# Shaping a minibinder against a TetR/AcrR family regulator

The target was a TetR/AcrR family transcriptional regulator from Metabacillus fastidiosus: MSGLRELKKEQTKQKIIHYAKELFLKKGFQHVKTSEIARGIGIAEGTLFNYFSSKGELFIATILPDFNINPYKTSIENPAIKINKQTIVEEIINIIDYYLRELITVDKSLLREFLSVAYSMNEANSEAARRGLMKADRMILQDLQQFLEYVQQSAYVKIKIDIEIFIECILSFSLLQFNKYVYDEQFSYQNMLDQLRKQLNFIMDNY

The starting design was a 71-residue minibinder: SDDDEKQYKIAKKAFELAQSYLKELMKALKDMDDDDEDKKVIKYMARRAAVSIAFFMDKMEELEKKMKKKS

Computed backbone of the complex, before any changes:
Amino acid sequence: MSGLRELKKEQTKQKIIHYAKELFLKKGFQHVKTSEIARGIGIAEGTLFNYFSSKGELFIATILPDFNINPYKTSIENPAIKINKQTIVEEIINIIDYYLRELITVDKSLLREFLSVAYSMNEANSEAARRGLMKADRMILQDLQQFLEYVQQSAYVKIKIDIEIFIECILSFSLLQFNKYVYDEQFSYQNMLDQLRKQLNFIMDNY
Amino acid sequence: SDDDEKQYKIAKKAFELAQSYLKELMKALKDMDDDDEDKKVIKYMARRAAVSIAFFMDKMEELEKKMKKKS
């Protein structure tokens, strides 16, 4: 009974998120009402608030995936994978892509609206959105840091890497390319990954 | 040393890319209406680019000192 109840609760939560995401996409954050969301999936609005304490918290849940469920698993710990300049670049790309792939399923207009909410000062929804962004950034940086430390300590790699410089390069390049993706309708996600790969290959070619 | 020259070249390229990006962001800000909701996001991006520029400038200065002490 308790296991079945938790399963049904999670299924209802996902129905709310999915339906809300469709409405946010069609109408924008400002024009969607929580009563409209509740009606669309056949629940009371009070029941909706048992799952999400505000429209803002629901909006954040439609944008930012829960990375705790599926943490990144590096392929480079597989002994069949050789560590060299090319595989280092591809693994960095894999880490970044893992954290961005579900985010980029969101239309660019909705991503821009989310970022506008996140950087609006003195609003409760802004703090929650910023915390979510900071958590995602921290997870990416942790995986990159661990990977580069592994590479630096590996008997297979004779390259001396300044991890501090390398991490800041990755942050700078990734921020630049992601912002172009969000704000340039003609700049595709594949364009983003291709440019990032080119920039990272430049770094590795100088090692 | 050879490692110092490699690190300097990397930092310089990253610095140039961050400068180019900041220049694009500042141009975008100049063209944006004050009531544009994206303006705050672009300002944040510009501040982050400036942080990266400062970081790479500091690294280049450190490496230049190391390379000059050798001579």

The site was mostly helical. The binder's first helix lay against target residues F173, L176 and the stretch from F202 to Y207. Its second helix ran from the target's Y119 and Y183, past L175, to a patch where acidic E164 and E168 sat beside I165 and C169.

All structures and changes in binding described here were computed, and none was measured. Each candidate carried one substitution, made in the running best, the top design up to that point.

## Contacts near the ends of the helices

The first candidate, F55M, replaced a phenylalanine in the binder's second helix that rested against target residues E164, I165 and E168. The variant was expected to bind more weakly than the starting design. It could not be placed reliably on the target, so its contacts were unknown. A flat ring may cover this patch better than a flexible chain.

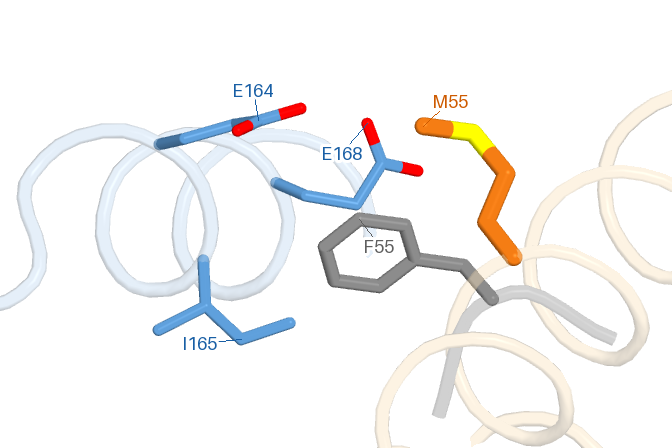
F55M beside target residues E164, I165 and E168, with the old side chain in gray, the new one in orange and the target's residues in blue. In every panel, a dashed line is a polar contact in that particular model; the discussion ignores those that don't recur across predictions.

Near the other end of that helix, V41I enlarged a valine nestled among the target's L115, Y119 and Y183. Introduced into the running best, it produced a predicted loss in binding. No dependable model of the complex emerged, but the space may have been too snug for an extra carbon.

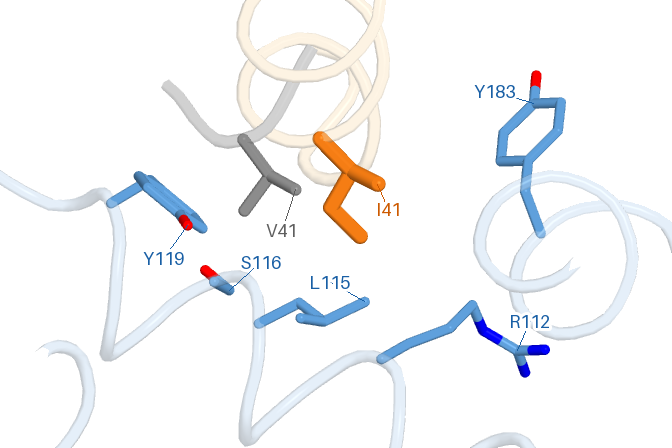
V41I with target residues R112, L115, S116, Y119 and Y183.

K6E reversed the charge of a lysine early in the first helix, which only grazed the target's N206 and Y207. In this binder, the substitution impaired computed binding and left the bound arrangement uncertain. Such light contact explained little, though another negative charge may have been unwelcome beside the binder's already acidic N-terminus.

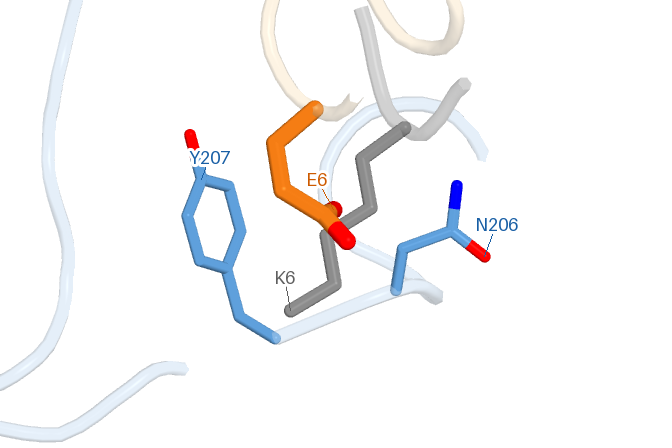
K6E with target residues N206 and Y207.

Next door, Q7A trimmed a glutamine that lay against the target's D162 and Y207 and hydrogen-bonded to the tyrosine. In this variant, predicted recognition of the target was poorer. Its position on the target was unresolved, but alanine cannot make that side-chain hydrogen bond, which was a plausible cost.

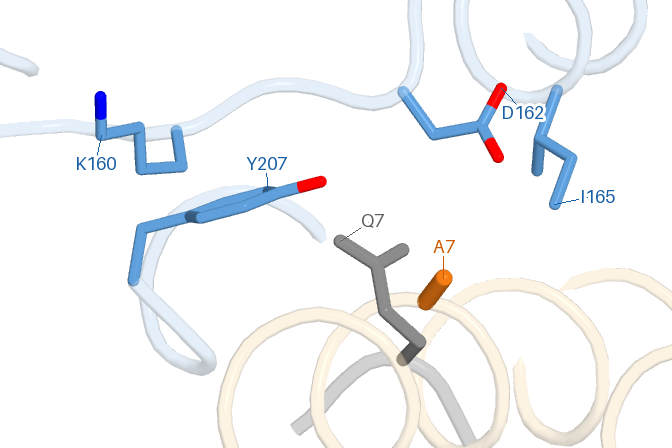
Q7A with target residues K160, D162, I165 and Y207.

## Along the second helix

F56M exchanged a binder phenylalanine that pressed on the target's E168 and C169 for methionine. The variant was expected to show far weaker binding than the running best, still the starting design. No trustworthy placement was found. Since methionine is also hydrophobic, the ring's shape and rigidity probably mattered here.

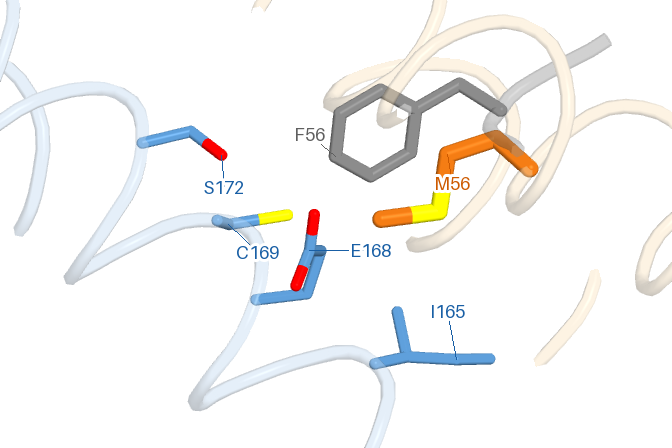
F56M with target residues I165, E168, C169 and S172.

V51D put an aspartate in place of a second-helix valine that had no lasting contact with the target. The substitution produced a gain in predicted binding, and this candidate became the running best. The aspartate made no lasting contact either, and elsewhere the binder's Q7 stopped packing against the target's Y207. The contacts did not explain the gain, although a charged side chain may suit a position left facing water.

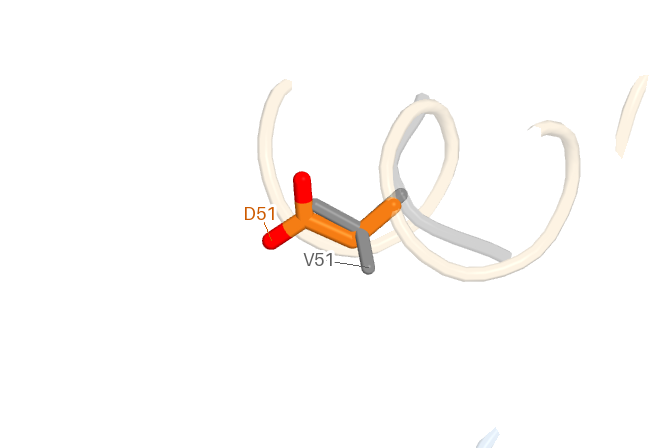
V51D on the binder, with no target residue near enough to draw.

With V51D carried forward, D38L changed an aspartate at the start of the second helix that leaned on the target's Y183. When introduced into this binder, it severely impaired modelled binding, and the complex lost any well-defined arrangement. Aspartate often stabilizes the beginning of a helix, and the target's positively charged R112 was nearby. Leucine may have given up either advantage.

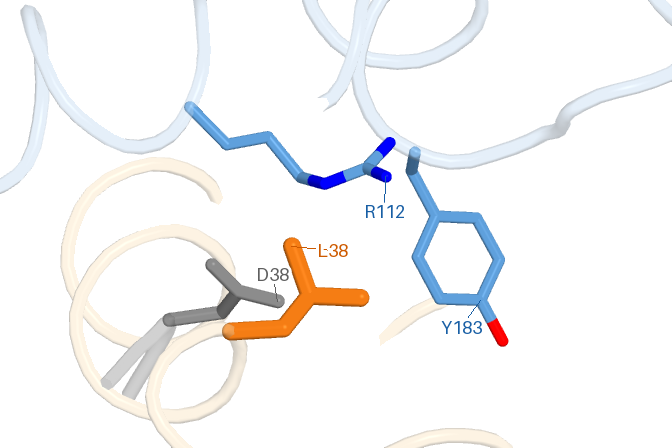
D38L with target residues R112 and Y183.

Midway along the helix, M45L put a branched side chain in place of a methionine touching the target's L175. Recognition of the target was predicted to be poorer. The leucine still met L175 and also reached the target's N179, so lost contact did not account for the result. Touching more of the target need not mean fitting it better.

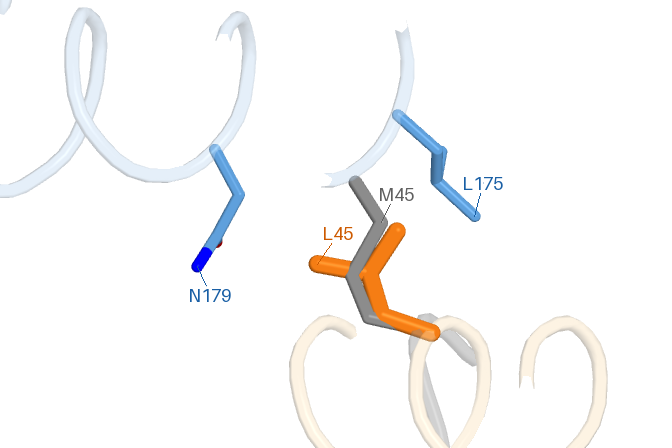
M45L with target residues L175 and N179.

F56Y added a hydroxyl to the binder ring that sat against the target's E168 and C169. This variant was expected to bind much more weakly than the running best, and it had no reliable bound structure. The hydroxyl may have been crowded, or buried without a partner. Together with F56M, this suggested a spot that needed both the shape and the nonpolar tip of phenylalanine.

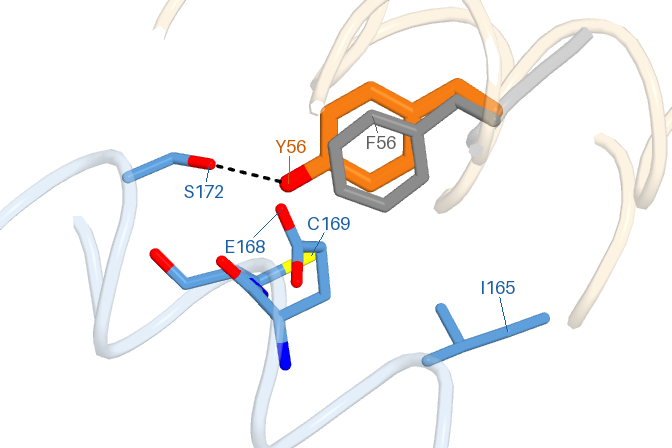
F56Y with target residues I165, E168, C169 and S172.

## Charged positions on both helices

K6Q neutralized the first-helix lysine that brushed the target's N206 and Y207. Introduced into the running best, it produced a loss in computed binding. Yet the glutamine touched the target's I159 and hydrogen-bonded to the backbone of N206, while the binder's R48 gained a salt bridge to the target's E168. Those additions did not explain a loss. Both K6Q and K6E removed a positive charge, which may have been the useful feature.

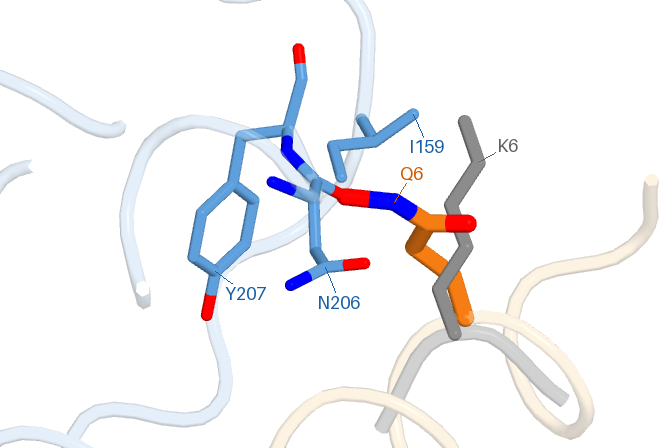
K6Q with target residues I159, N206 and Y207.

D38M placed a long, flexible side chain at the start of the second helix, where aspartate met the target's Y183. In this binder, it sharply impaired predicted binding, and its contacts could not be established. Leucine and methionine differ in shape but fared alike, pointing to the loss of the small, charged aspartate as the likely problem.

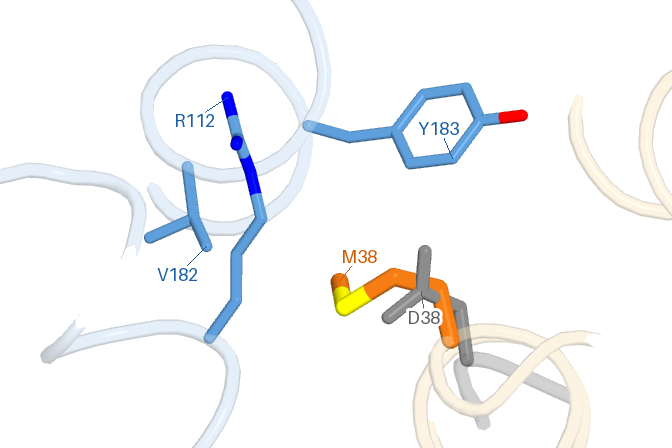
D38M with target residues R112, V182 and Y183.

K13E reversed the charge of a first-helix lysine lying against the target's F202. In this variant, modelled recognition of the target was poorer. The glutamate kept the F202 contact, and the binder's Q7 regained its packing against the target's Y207, so the contacts offered no clear cause. Lysine's positive charge and longer carbon chain may be better company for an aromatic ring.

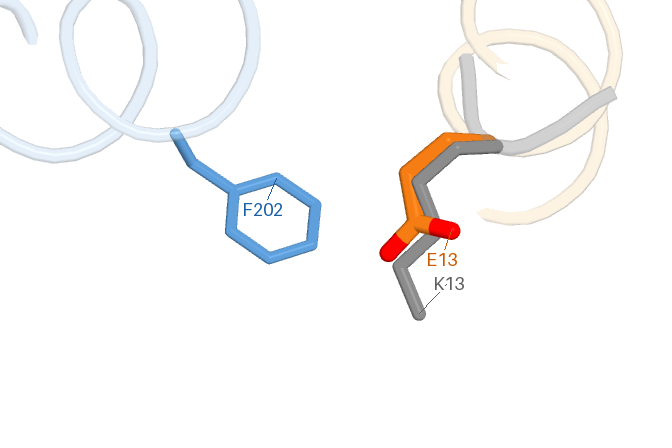
K13E with target residue F202.

## The hydrophobic contacts and their surroundings

I42F put an aromatic ring in the second helix, where isoleucine touched the target's Y183. The variant was expected to show stronger binding than the running best, and I42F was carried forward with V51D. The phenylalanine kept Y183 as its partner, and the binder's K40 picked up a contact with the target's Y119. A ring probably offered the tyrosine a broader surface than isoleucine had.

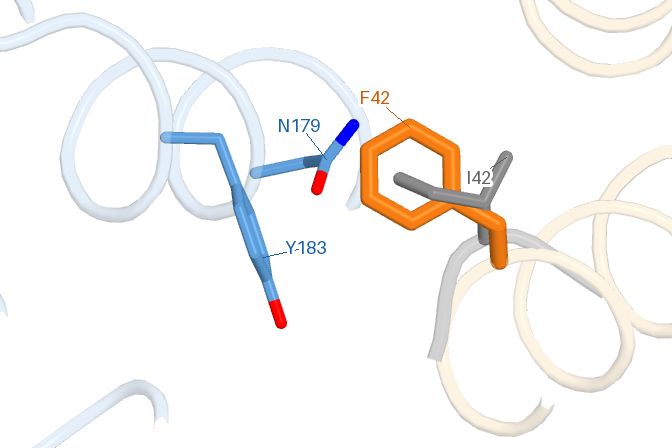
I42F with target residues N179 and Y183.

F55H swapped the binder phenylalanine spanning the target's E164, I165 and E168 for a smaller, more polar ring. Introduced into the running best, it produced a large loss in predicted binding. Histidine held on to E168 alone, and a new hydrogen bond from the binder's S52 to the target's S172 evidently did not compensate. Taken with F55M, this suggested that the position needed a side chain both broad and nonpolar.

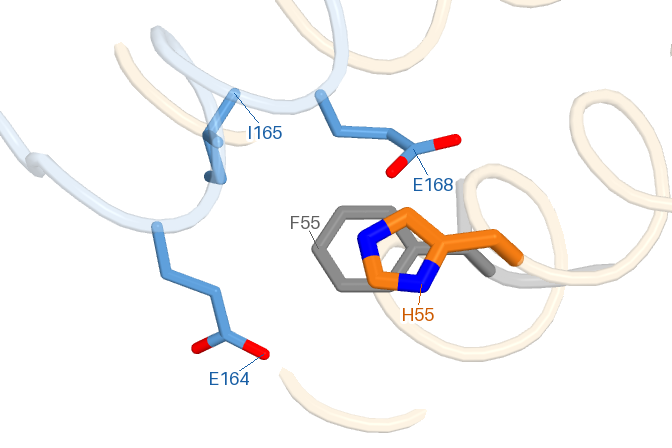
F55H with target residues E164, I165 and E168.

M45L then came up again, now with F42 one helical turn away and the methionine resting on the target's N179. In this binder, it had essentially no effect on computed binding and was not kept. Leucine again touched the target's L175 and N179. Elsewhere, binder L17 gained contact with target F202, while binder Y21 lost contact with target L175. The earlier penalty apparently depended on the neighboring residues, but leucine was no improvement in either setting.

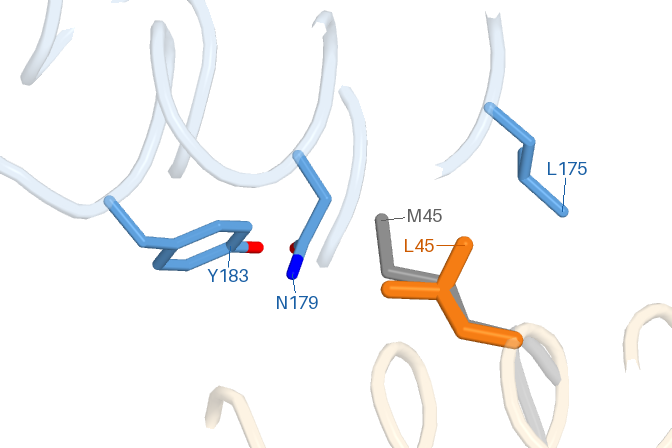
M45L with target residues L175, N179 and Y183.

In the first helix, L17I moved the branch point of a side chain that sat against the target's F173 and L176. Predicted recognition of the target was better, and the substitution joined the running best. Isoleucine kept F173 and traded L176 for F202. The binder's K13 also gained a hydrogen bond to the F202 backbone, while its Y21 lost contact with the target's L175. The new shape may have settled the helix more closely against F202.

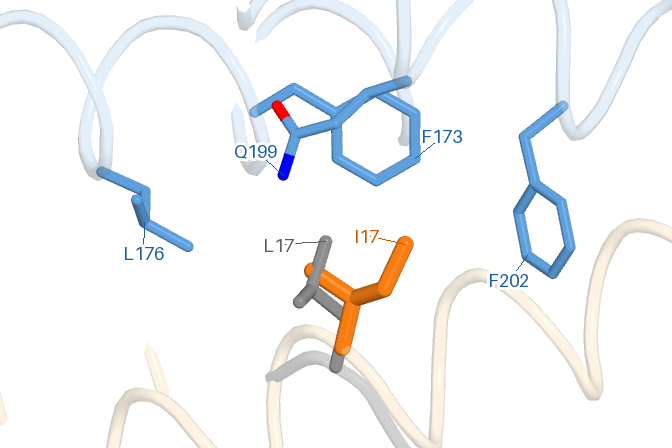
L17I with target residues F173, L176, Q199 and F202.

K39Y replaced a lysine early in the second helix that made no consistent contact with the target. The variant was expected to bind on par with the running best, so the lysine stayed. Tyrosine found no stable partner either. The binder's M45 shifted from the target's L175 to N179, and its K40 lost touch with the target's S120. Position 39 probably pointed too far from the target for a ring to help.

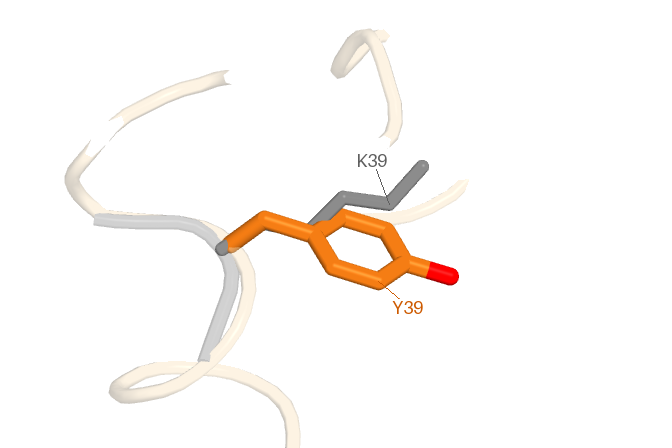
K39Y on the binder, with no target residue near enough to draw.

## The whole interface

The best design overall combined L17I, I42F and V51D: SDDDEKQYKIAKKAFEIAQSYLKELMKALKDMDDDDEDKKVFKYMARRAADSIAFFMDKMEELEKKMKKKS

It was predicted to bind far better than the starting design, and its interface was modelled with confidence.

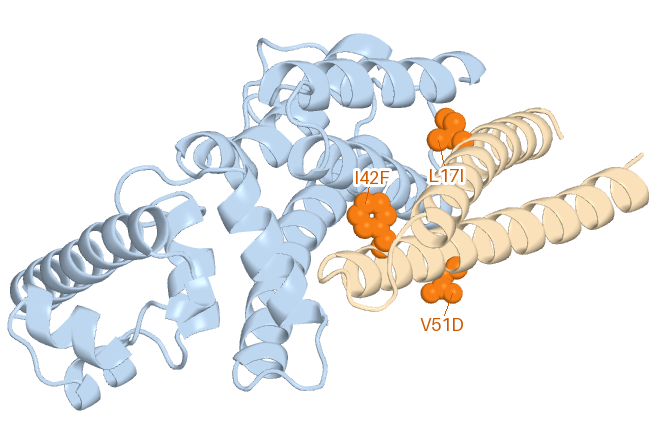
The final complex, with the target in pale blue, the binder in pale orange and the side chains changed by L17I, I42F and V51D as orange spheres.

The predictions favored phenylalanine at the main packing positions of the binder's second helix: F42 against the target's Y183, F55 across E164, I165 and E168, and F56 against E168 and C169. Compact valine was preferred at binder position 41, among the target's L115, Y119 and Y183, and methionine at 45 matched or beat leucine. The binder's R48 and K59 formed salt bridges with the target's E168 and E164, respectively, though neither was varied.

On the first helix, the predictions favored isoleucine at 17, against the target's F173 and F202, and a glutamine at 7 able to hydrogen-bond to the target's Y207. They also favored lysines at binder positions 6 and 13, and aspartates at 38 and 51 in the second helix, even though position 51 made no steady contact.

The substitutions to avoid most, by these predictions, were methionine or tyrosine at 56, histidine at 55, and hydrophobic replacements for D38. Methionine at 55, extra bulk at 41, alanine at 7 and the tested replacements for K6 and K13 carried smaller but clear predicted costs.